An arginine on a loop, just along the chain from an oily phenylalanine and leucine, gave this site on the Flavobacteriales gliding motility lipoprotein GldB its mix of charge and grease.

The target sequence: MKNAAFLIVLLLFLSACKDDNQLENEISKIDVNVTIERFDLVYADAEPKDLPKLKQEYPFLFSERIPDSIWVERMQDTLQHELSGEVKSTFSNFGKEEDAIVSLFQHLKYYDRSFKVPRVITVTSDVDYRNKTIVTDTIVLISLDTYLGSEHHFYEGIQKFLTQNMKRSQIVSDLAANYAEQYILQDKPTTLLDDMVYFGKQLYFKDKMIPFASDADKIGYTEAQLAWAGENESEIWRYFIERELLFSTDNTLASRFIADAPFSKFYLELDSESPGRLGRYIGWQIVRAYMNTNDVPFMEMLQKNADEIFNNSKFKPRK

The starting design, a 63-residue helical minibinder: MSRIEKIIEELKEFVKDDDKAYIAVFMYINIFGYDSDDDDDDELYEILKKMLENYKRKKRKSS

The predicted pose of the binder on its target:
């Protein structure tokens, strides 16, 4: 008991006194064994005779309700071959993404001792941009054809505010967001502030779990959109305060400031210049302010309600 | 939300703690071609409903 209590106190003391570089060096030494299973390549090279073996190895990728003839037809389809070819070309070297995923898992294991390294499997999904990544306890699924590059010609017909994030640097950011959902307490949100703080916690989770990512990549903004948000932070905050939006239960506020959209809806001339999701941006600054002002462990903060976080944040917008 | 979107969400929620079932649901929906033009498809709805019932039956047997 004394030896365990002494070790626990010593570990807590060291955490409180070390700087970010020392912490990141410690995390980088954590052993995680990650294997990237390139099912996208396996399926692309498969012949119809291989299908029984693929179904045996990856039964969860082959729904029982889809007849084998559909899978055989897809193996021979010209458009599927073009999709697979673009994925193979774009991701012929997956090393940077693998390194980022390793780092994400090292951070997860540091903050959550119960974390188990999952299988990581890459697929194509007919550009299912609504489900680019899927995270479960034992399997992570990455749809590589949703990350071909913001200007990729396969994305014709998808709105630009969506395609801007269909690029390689978003893979680890999207995975971190999926993991954040497992750790963030989500009550029924009723106010704009509830939504703002929920996504603020998700973005702060990325500050801790993927500190090597840019702020633009964490929030899925272009650098210009991030700069705009920062330059206008005080005006955005004033708008929210003067219009009494934070504690409003008007559910149209989520569509205006939280949901994916081409821009945020102030119903002012500046709307078309703004990025969407500015409520998430402000929520992020509120959570950052809360954590800078309070000595609360990161994992405990994720369980705090929005009122606790806001009222104790001492948030002041940038000028 | 259409009835197909509602049954998809119910299916996902029911299997969320079974990782392989959760992924299988996503793969089925992706490949079967779920799309807003199919929202009124009675056949798709009944297939998804039967899929949910089959998962419920499997869970009862395993418990």
């Amino acid at each position: 008991m004394k030896n365990a209590a002494f070790l626990i106190v010593l570990l807590l003391f060291l955490s409180a006194c070390k700087d970010d570089n020392q912490l990141e060096n410690e995390i980088s030494k954590i052993d995680v064994n990650v294997t990237i299973e390139r099912f996208d390549l396996v399926y692309a090279d498969a012949e119809p005779k291989d299908l029984p073996k693929l179904k045996q190895e990856y039964p969860f990728l082959f729904s029982e309700r889809i007849p084998d003839s559909i899978w055989v037809e897809r193996m021979q389809d010209t458009l599927q071959h073009e999709l697979s070819g673009e994925v193979k070309s774009t991701f012929s070297n997956f090393g940077k993404e693998e390194d980022a995923i390793v780092s994400l898992f090292q951070h997860l294991k540091y903050y959550d001792r119960s974390f188990k390294v999952p299988r990581v499997i890459t697929v194509t999904s007919d550009v299912d941009y609504r489900n680019k990544t899927i995270v479960t306890d034992t399997i992570v699924l990455i749809s590589l054809d949703t990350y071909l590059g913001s200007e990729h010609h396969f994305y014709e017909g998808i709105q630009k505010f969506l395609t801007q994030n269909m690029k390689r640097s978003q893979i680890v950011s999207d995975l971190a967001a999926n993991y954040a959902e497992q750790y963030i307490l989500q009550d029924k949100p009723t106010t704009l502030l509830d939504d703002m703080v929920y996504f603020g916690k998700q973005l702060y989770f990325k500050d801790k779990m993927i500190p090597f990512a840019s702020d633009a990549d964490k929030i899925g903004y272009t650098e210009a959109q991030l700069a705009w948000a920062g330059e206008n932070e005080s005006e955005i905050w004033r708008y929210f305060i003067e219009r009494e939006l934070l504690f409003s239960t008007d559910n149209t506020l989520a569509s205006r400031f939280i949901a994916d959209a081409p821009f945020s809806k102030f119903y002012l001339e500046l709307d078309s210049e703004s990025p969407g999701r500015l409520g998430r941006y402000i929520g992020w600054q509120i959570v950052r302010a809360y954590m800078n002002t309070n000595d609360v462990p990161f994992m405990e903060m994720l369980q705090k309600n929005a009122d606790e976080i806001f009222n104790n944040s001492k948030f002041k917008p940038r000028k | 939300m259409s009835r197909i979107e509602k049954i998809i969400e119910e299916l996902k929620e029911f299997v969320k703690d079974d990782d392989k079932a959760y992924i299988a649901v996503f793969m089925y929906i992706n490949i079967f071609g779920y799309d807003s033009d199919d929202d009124d498809d009675d056949e798709l709805y009944e297939i998804l409903k039967k899929m949910l019932e089959n998962y419920k039956r499997k869970k009862r047997k395993s418990s």

All structures and outcomes here were computed predictions, and none was checked by experiment. Each variant was built on the running best, and its mutations were kept only if it did better.

The first variant combined Lys20→Glu and Ile31→Pro in the binder's second helix. Lys20 had rested against target Phe60, and Ile31 against target Ile66, Trp71 and Arg74. The pair was predicted to be neutral for affinity and was not kept. Glu20 still met Phe60, while Pro31 retained only Trp71. The contacts did not explain why proline, usually a helix breaker, was tolerated.

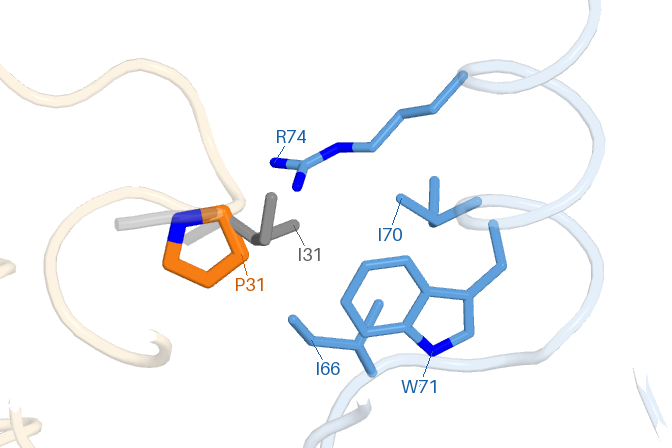
Ile31→Pro, with the old side chain gray, the new one orange, and target Ile66, Ile70, Trp71 and Arg74 blue. Each close-up shows one of several predicted models, with close polar atoms joined by dashes; the text goes by what most predictions agree on, which may be fewer bonds.

Ala24→Leu enlarged a residue that had only grazed target Phe60 and Ser63. Under this mutation, predicted affinity moved downward. No reliable pose emerged, leaving the cause unclear.

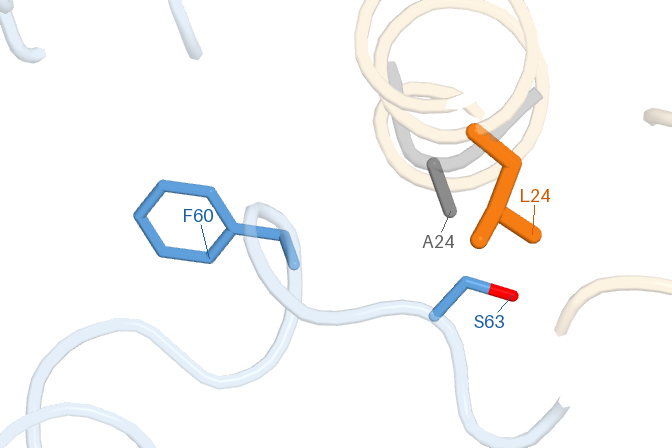
Ala24→Leu beside target Phe60 and Ser63.

Asp19→Asn altered a residue that hydrogen-bonded to target Thr136 and Thr138 and to the backbone of Asp137 and Thr138. With it, the binder was expected to grip worse. It could not be placed with confidence. Aspartate probably accepted those bonds better than a neutral amide could, despite the like charge of nearby Asp137.

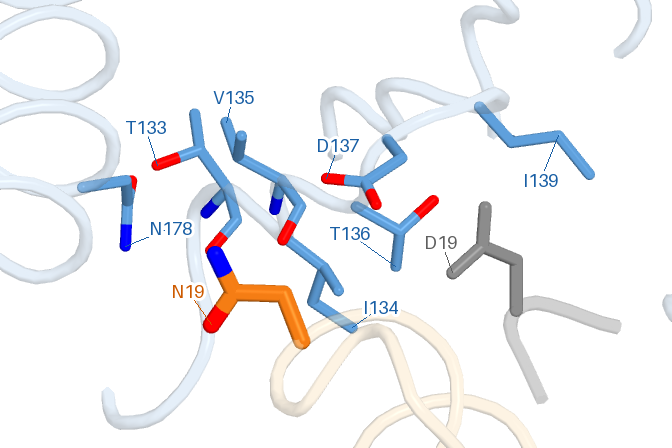
Asp19→Asn laid onto the earlier design's pose, near target Thr136, Asp137 and Ile139.

Ile23→Val trimmed a side chain lying against target Phe60 and Ile139. The modelled binder was comparable to the running best, so isoleucine stayed. Valine held both contacts and also met target Leu141, suggesting that a smaller hydrophobic group sufficed.

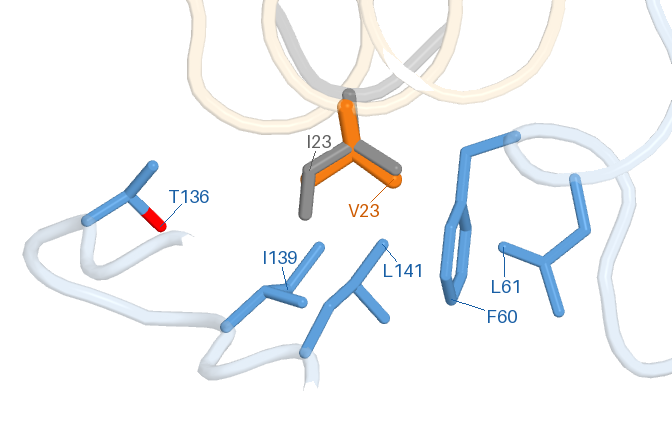
Ile23→Val among target Phe60, Ile139 and Leu141.

Lys50→Glu reversed a positive charge in the third helix that had sat near target Arg65. The variant gained predicted affinity and became the running best. Glu50 formed a salt bridge with Arg65, most likely turning repulsion into attraction.

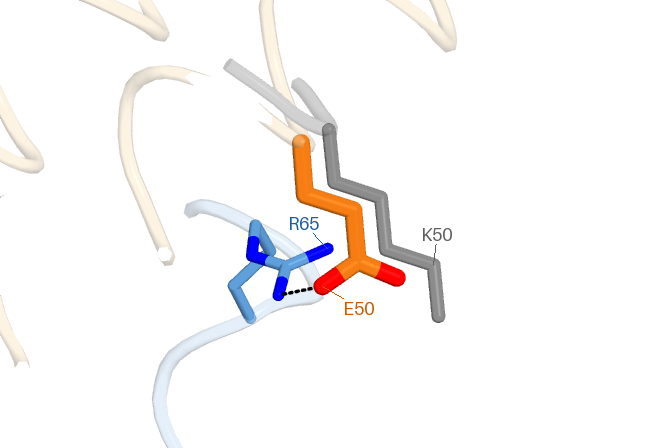
Lys50→Glu beside target Arg65.

Asp19→Asn was then tried on this new background, where the aspartate still bonded to the target loop from Thr136 to Thr138. The substitution sharply reduced computed affinity. Again there was no dependable pose, reinforcing the idea that this loop needed a carboxylate.

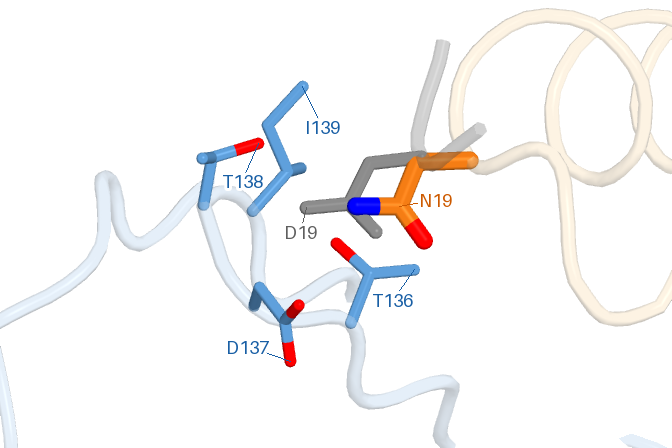
Asp19→Asn near target Thr136, Asp137 and Thr138.

The next variant carried Lys20→Tyr, Tyr28→Leu, Ile47→Trp and Glu50→Gln. Lys20 had touched target Phe60, and Tyr28 target Ser63, Arg65 and Ile66. Ile47 had brushed that same arginine, the partner of Glu50. Under these mutations, predicted affinity fell.

The binder shifted: Tyr20 met target Pro59, Phe60 and Ile139, Leu28 kept only Ser63, and neither Trp47 nor Gln50 found a lasting partner. New salt bridges from binder Lys59 and Lys61 to target Asp137 and Asp112 apparently did not compensate. Losing the bridge to Arg65 may have mattered, though no mutation was isolated.

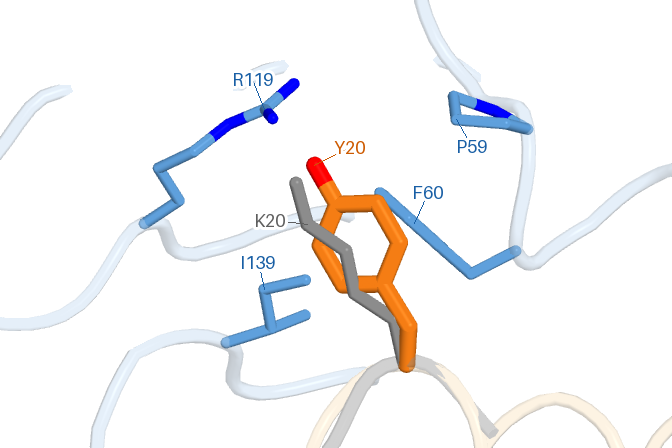
Lys20→Tyr near target Pro59, Phe60 and Ile139.

Phe26→Lys replaced a second-helix ring that leaned on target Asn131 and Ile134. With lysine, the binder was predicted to grip far worse. No trustworthy pose was found, but a flexible, charged chain was probably a poor cover for Ile134.

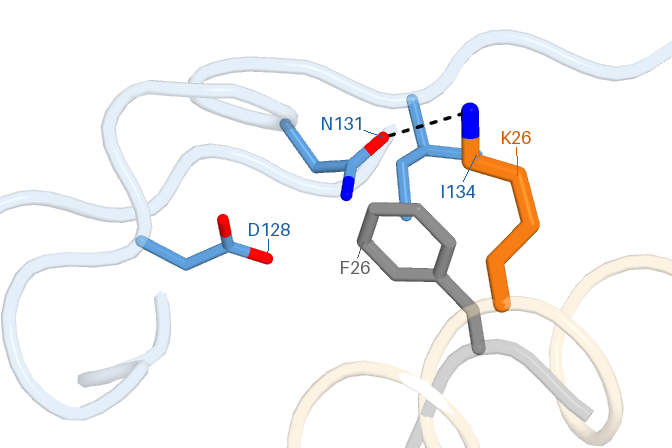
Phe26→Lys near target Asp128, Asn131 and Ile134.

Ala24→Leu returned alongside Ser36→Gly. Ala24 had lightly touched target Phe60 and Ser63, while Ser36, in a binder loop, had no persistent contact. This binder was a stronger predicted hit than the running best, and both mutations were kept.

Leu24 settled against Phe60 and Ser63, and Gly36 skimmed target Arg130. Hydrogen bonds appeared from binder Tyr28 to target Ser63, binder Asn30 to target Arg74, and the binder's Asp35 backbone to Arg130. Since leucine alone had hurt, a more flexible loop may have helped accommodate it, although the binder had also acquired Glu50 in the meantime.

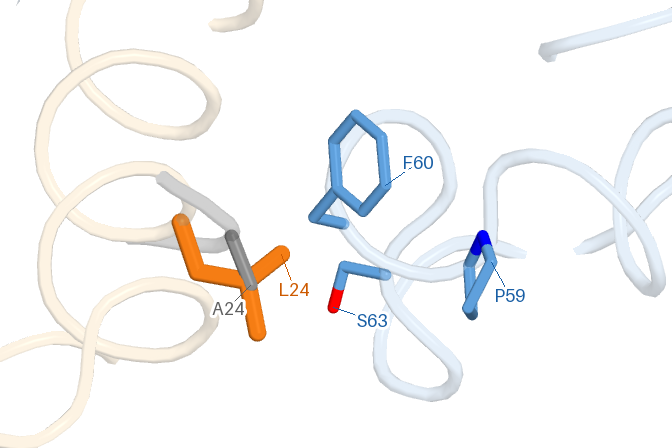
Ala24→Leu beside target Pro59, Phe60 and Ser63.

Tyr28→Asn shrank a second-helix residue that hydrogen-bonded to target Ser63 and lay against both it and Arg65. The variant gained computed affinity and was carried forward. Asn28 preserved the hydrogen bond, and binder Ile31 picked up target Arg74, while binder Leu24 lost Ser63 and binder Asn30 lost Arg74. Perhaps the compact polar group let the helix seat better.

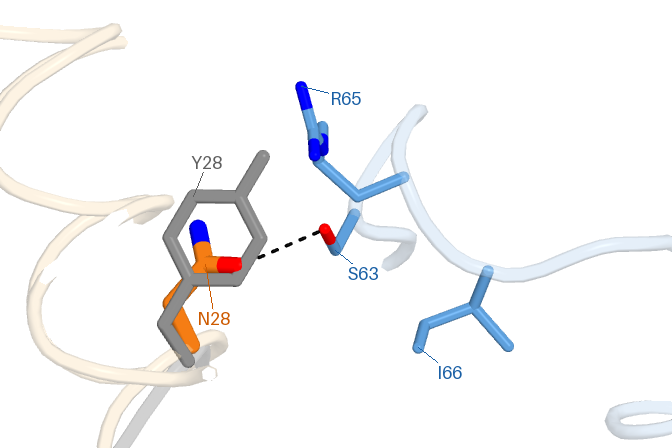
Tyr28→Asn beside target Ser63, Arg65 and Ile66.

Leu24→Lys and Met27→Arg put charges where the binder had touched target Phe60 and Leu61, respectively. The substitutions greatly reduced predicted affinity. Lys24 made a salt bridge with target Glu64, and Arg27 kept Leu61 while bonding to the backbone of target Thr124. However, position 24 left Phe60, and binder Ile31 left target Arg74. The new polar bonds probably could not repay the cost of bringing charge into an oily patch.

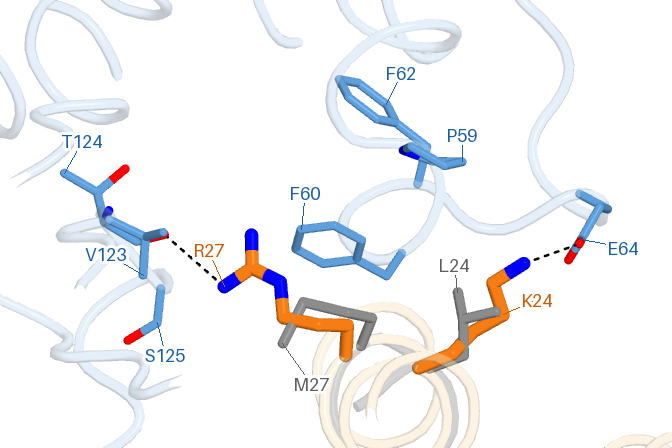
Met27→Arg and Leu24→Lys near target Phe60, Glu64 and Thr124.

Ile23→Thr changed a residue nestled among target Phe60, Thr136 and Ile139. Under this mutation, modelled affinity dropped steeply, and the pose became uncertain. Threonine is about the size of the valine tolerated earlier, so its polar hydroxyl was the likely problem.

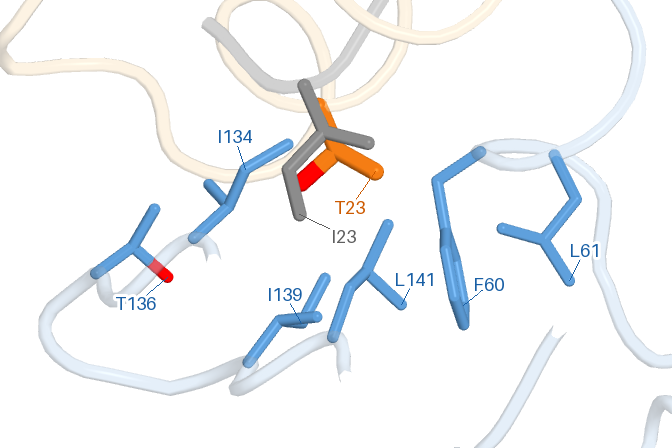
Ile23→Thr among target Phe60, Thr136, Ile139 and Leu141.

Arg60→Glu flipped a charge in the binder's third helix that had no regular target partner. With it, the binder was expected to grip about the same, and it was set aside. Glu60 found no partner either, which probably explained the indifference.

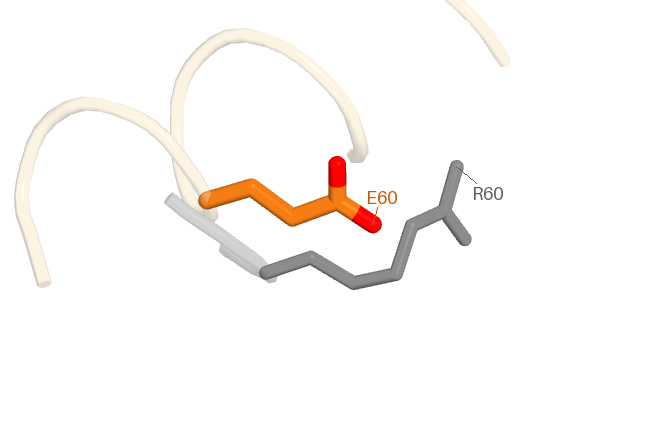
Arg60→Glu, with no target residue close enough to draw.

Another variant joined Phe14→Val, Lys20→Glu, Asn54→Asp and Arg60→Glu. Of the old residues, only Lys20 had a stable contact, with target Phe60. The result was a stronger predicted hit than the running best and replaced it.

Asp54, in the third helix, formed a salt bridge with target Arg65. Glu20 stayed on Phe60, while Val14 and Glu60 remained unengaged. Binder Leu24, Ile31 and Met51 gained contacts with target Ser63, Ile70 and Arg65, respectively. The bridge was a plausible contributor, but Asn54→Asp was never tested alone.

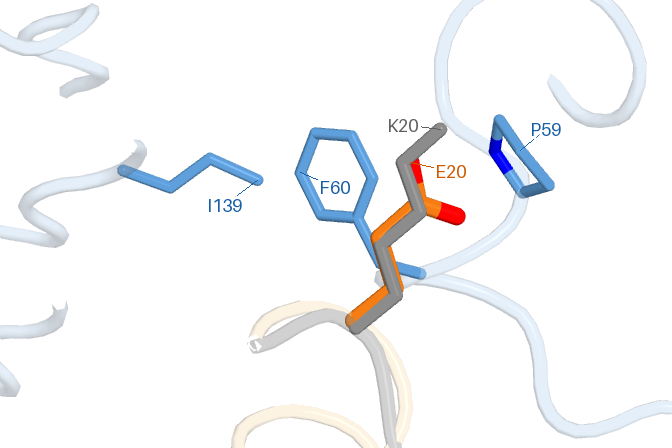
Lys20→Glu near target Pro59, Phe60 and Ile139.

Phe26→Asp, Met27→Phe, Asn30→Asp and Glu50→Phe came together. Phe26 had covered target Asn131 and Ile134, and Met27 target Leu61. Asn30 had bonded to the backbone of target Ser125, and Glu50 by now only brushed target Arg65. The variant lost a great deal of predicted affinity.

Phe27 reached target Leu61, Val123, Ser125 and Leu141, and Phe50 lay on Arg65, but binder Asp54 lost its salt bridge and binder Asn28 its hydrogen bond. Asp26 bonded to Asn131 yet placed charge against Ile134, and Asp30 approached the like charge of target Asp128. These costs probably outweighed the added packing.

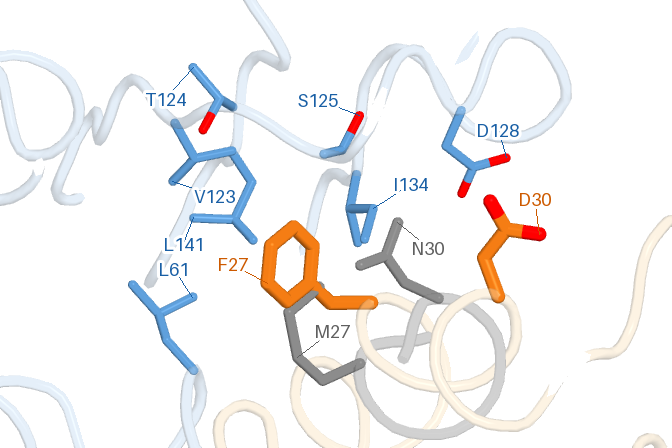
Met27→Phe and Asn30→Asp near target Leu61, Val123, Ser125, Asp128 and Leu141.

Ser2→Thr and Asp37→Glu altered binder loop residues that had no consistent target contact. The substitutions were neutral for computed affinity and were not kept. Thr2 stayed free and Glu37 merely grazed target Arg130, presumably too lightly to matter.

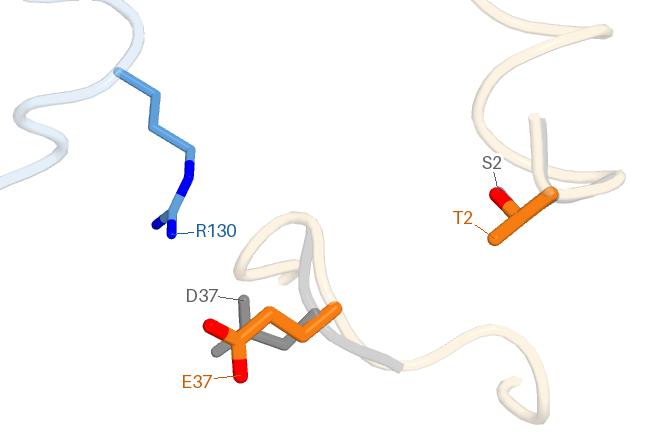
Asp37→Glu and Ser2→Thr, with target Arg130.

The overall best design carried Phe14→Val, Lys20→Glu, Ala24→Leu, Tyr28→Asn, Ser36→Gly, Lys50→Glu, Asn54→Asp and Arg60→Glu. It was predicted to bind far better than the starting design, with a confidently modelled interface.

Its sequence: MSRIEKIIEELKEVVKDDDEAYILVFMNINIFGYDGDDDDDDELYEILKEMLEDYKRKKEKSS

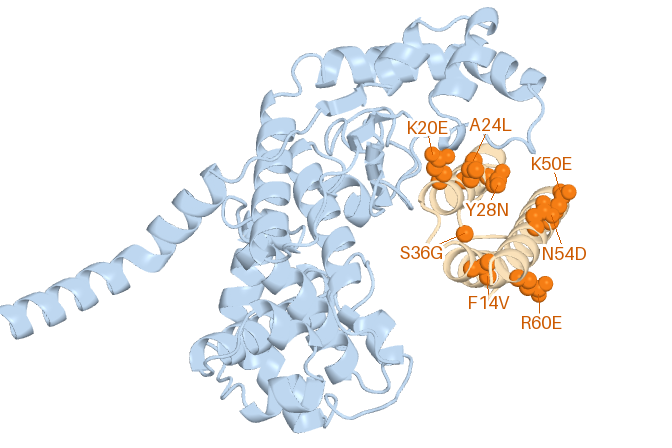
The whole final complex, with the target pale blue, the binder pale orange, and side chains that differ from the start as orange spheres.

Against this target, the predictions favored a binder whose second helix carried most of the interface. That meant aspartate at position 19 for the target's Thr136 to Thr138 loop, and hydrophobic side chains at 23, 26 and 27 for target Phe60, Leu61, Ile134 and Ile139. Leucine at 24 suited only some backgrounds. Asparagines at 28 and 30 supplied hydrogen bonds to target Ser63 and Ser125, while positions 20 and 31 seemed more forgiving.

On the third helix, the predictions favored an acidic residue at 50 or 54, within reach of target Arg65. They argued against positive charge beside that arginine, against neutralizing binder Asp19, and against polar or charged side chains in the middle of the binder's hydrophobic face.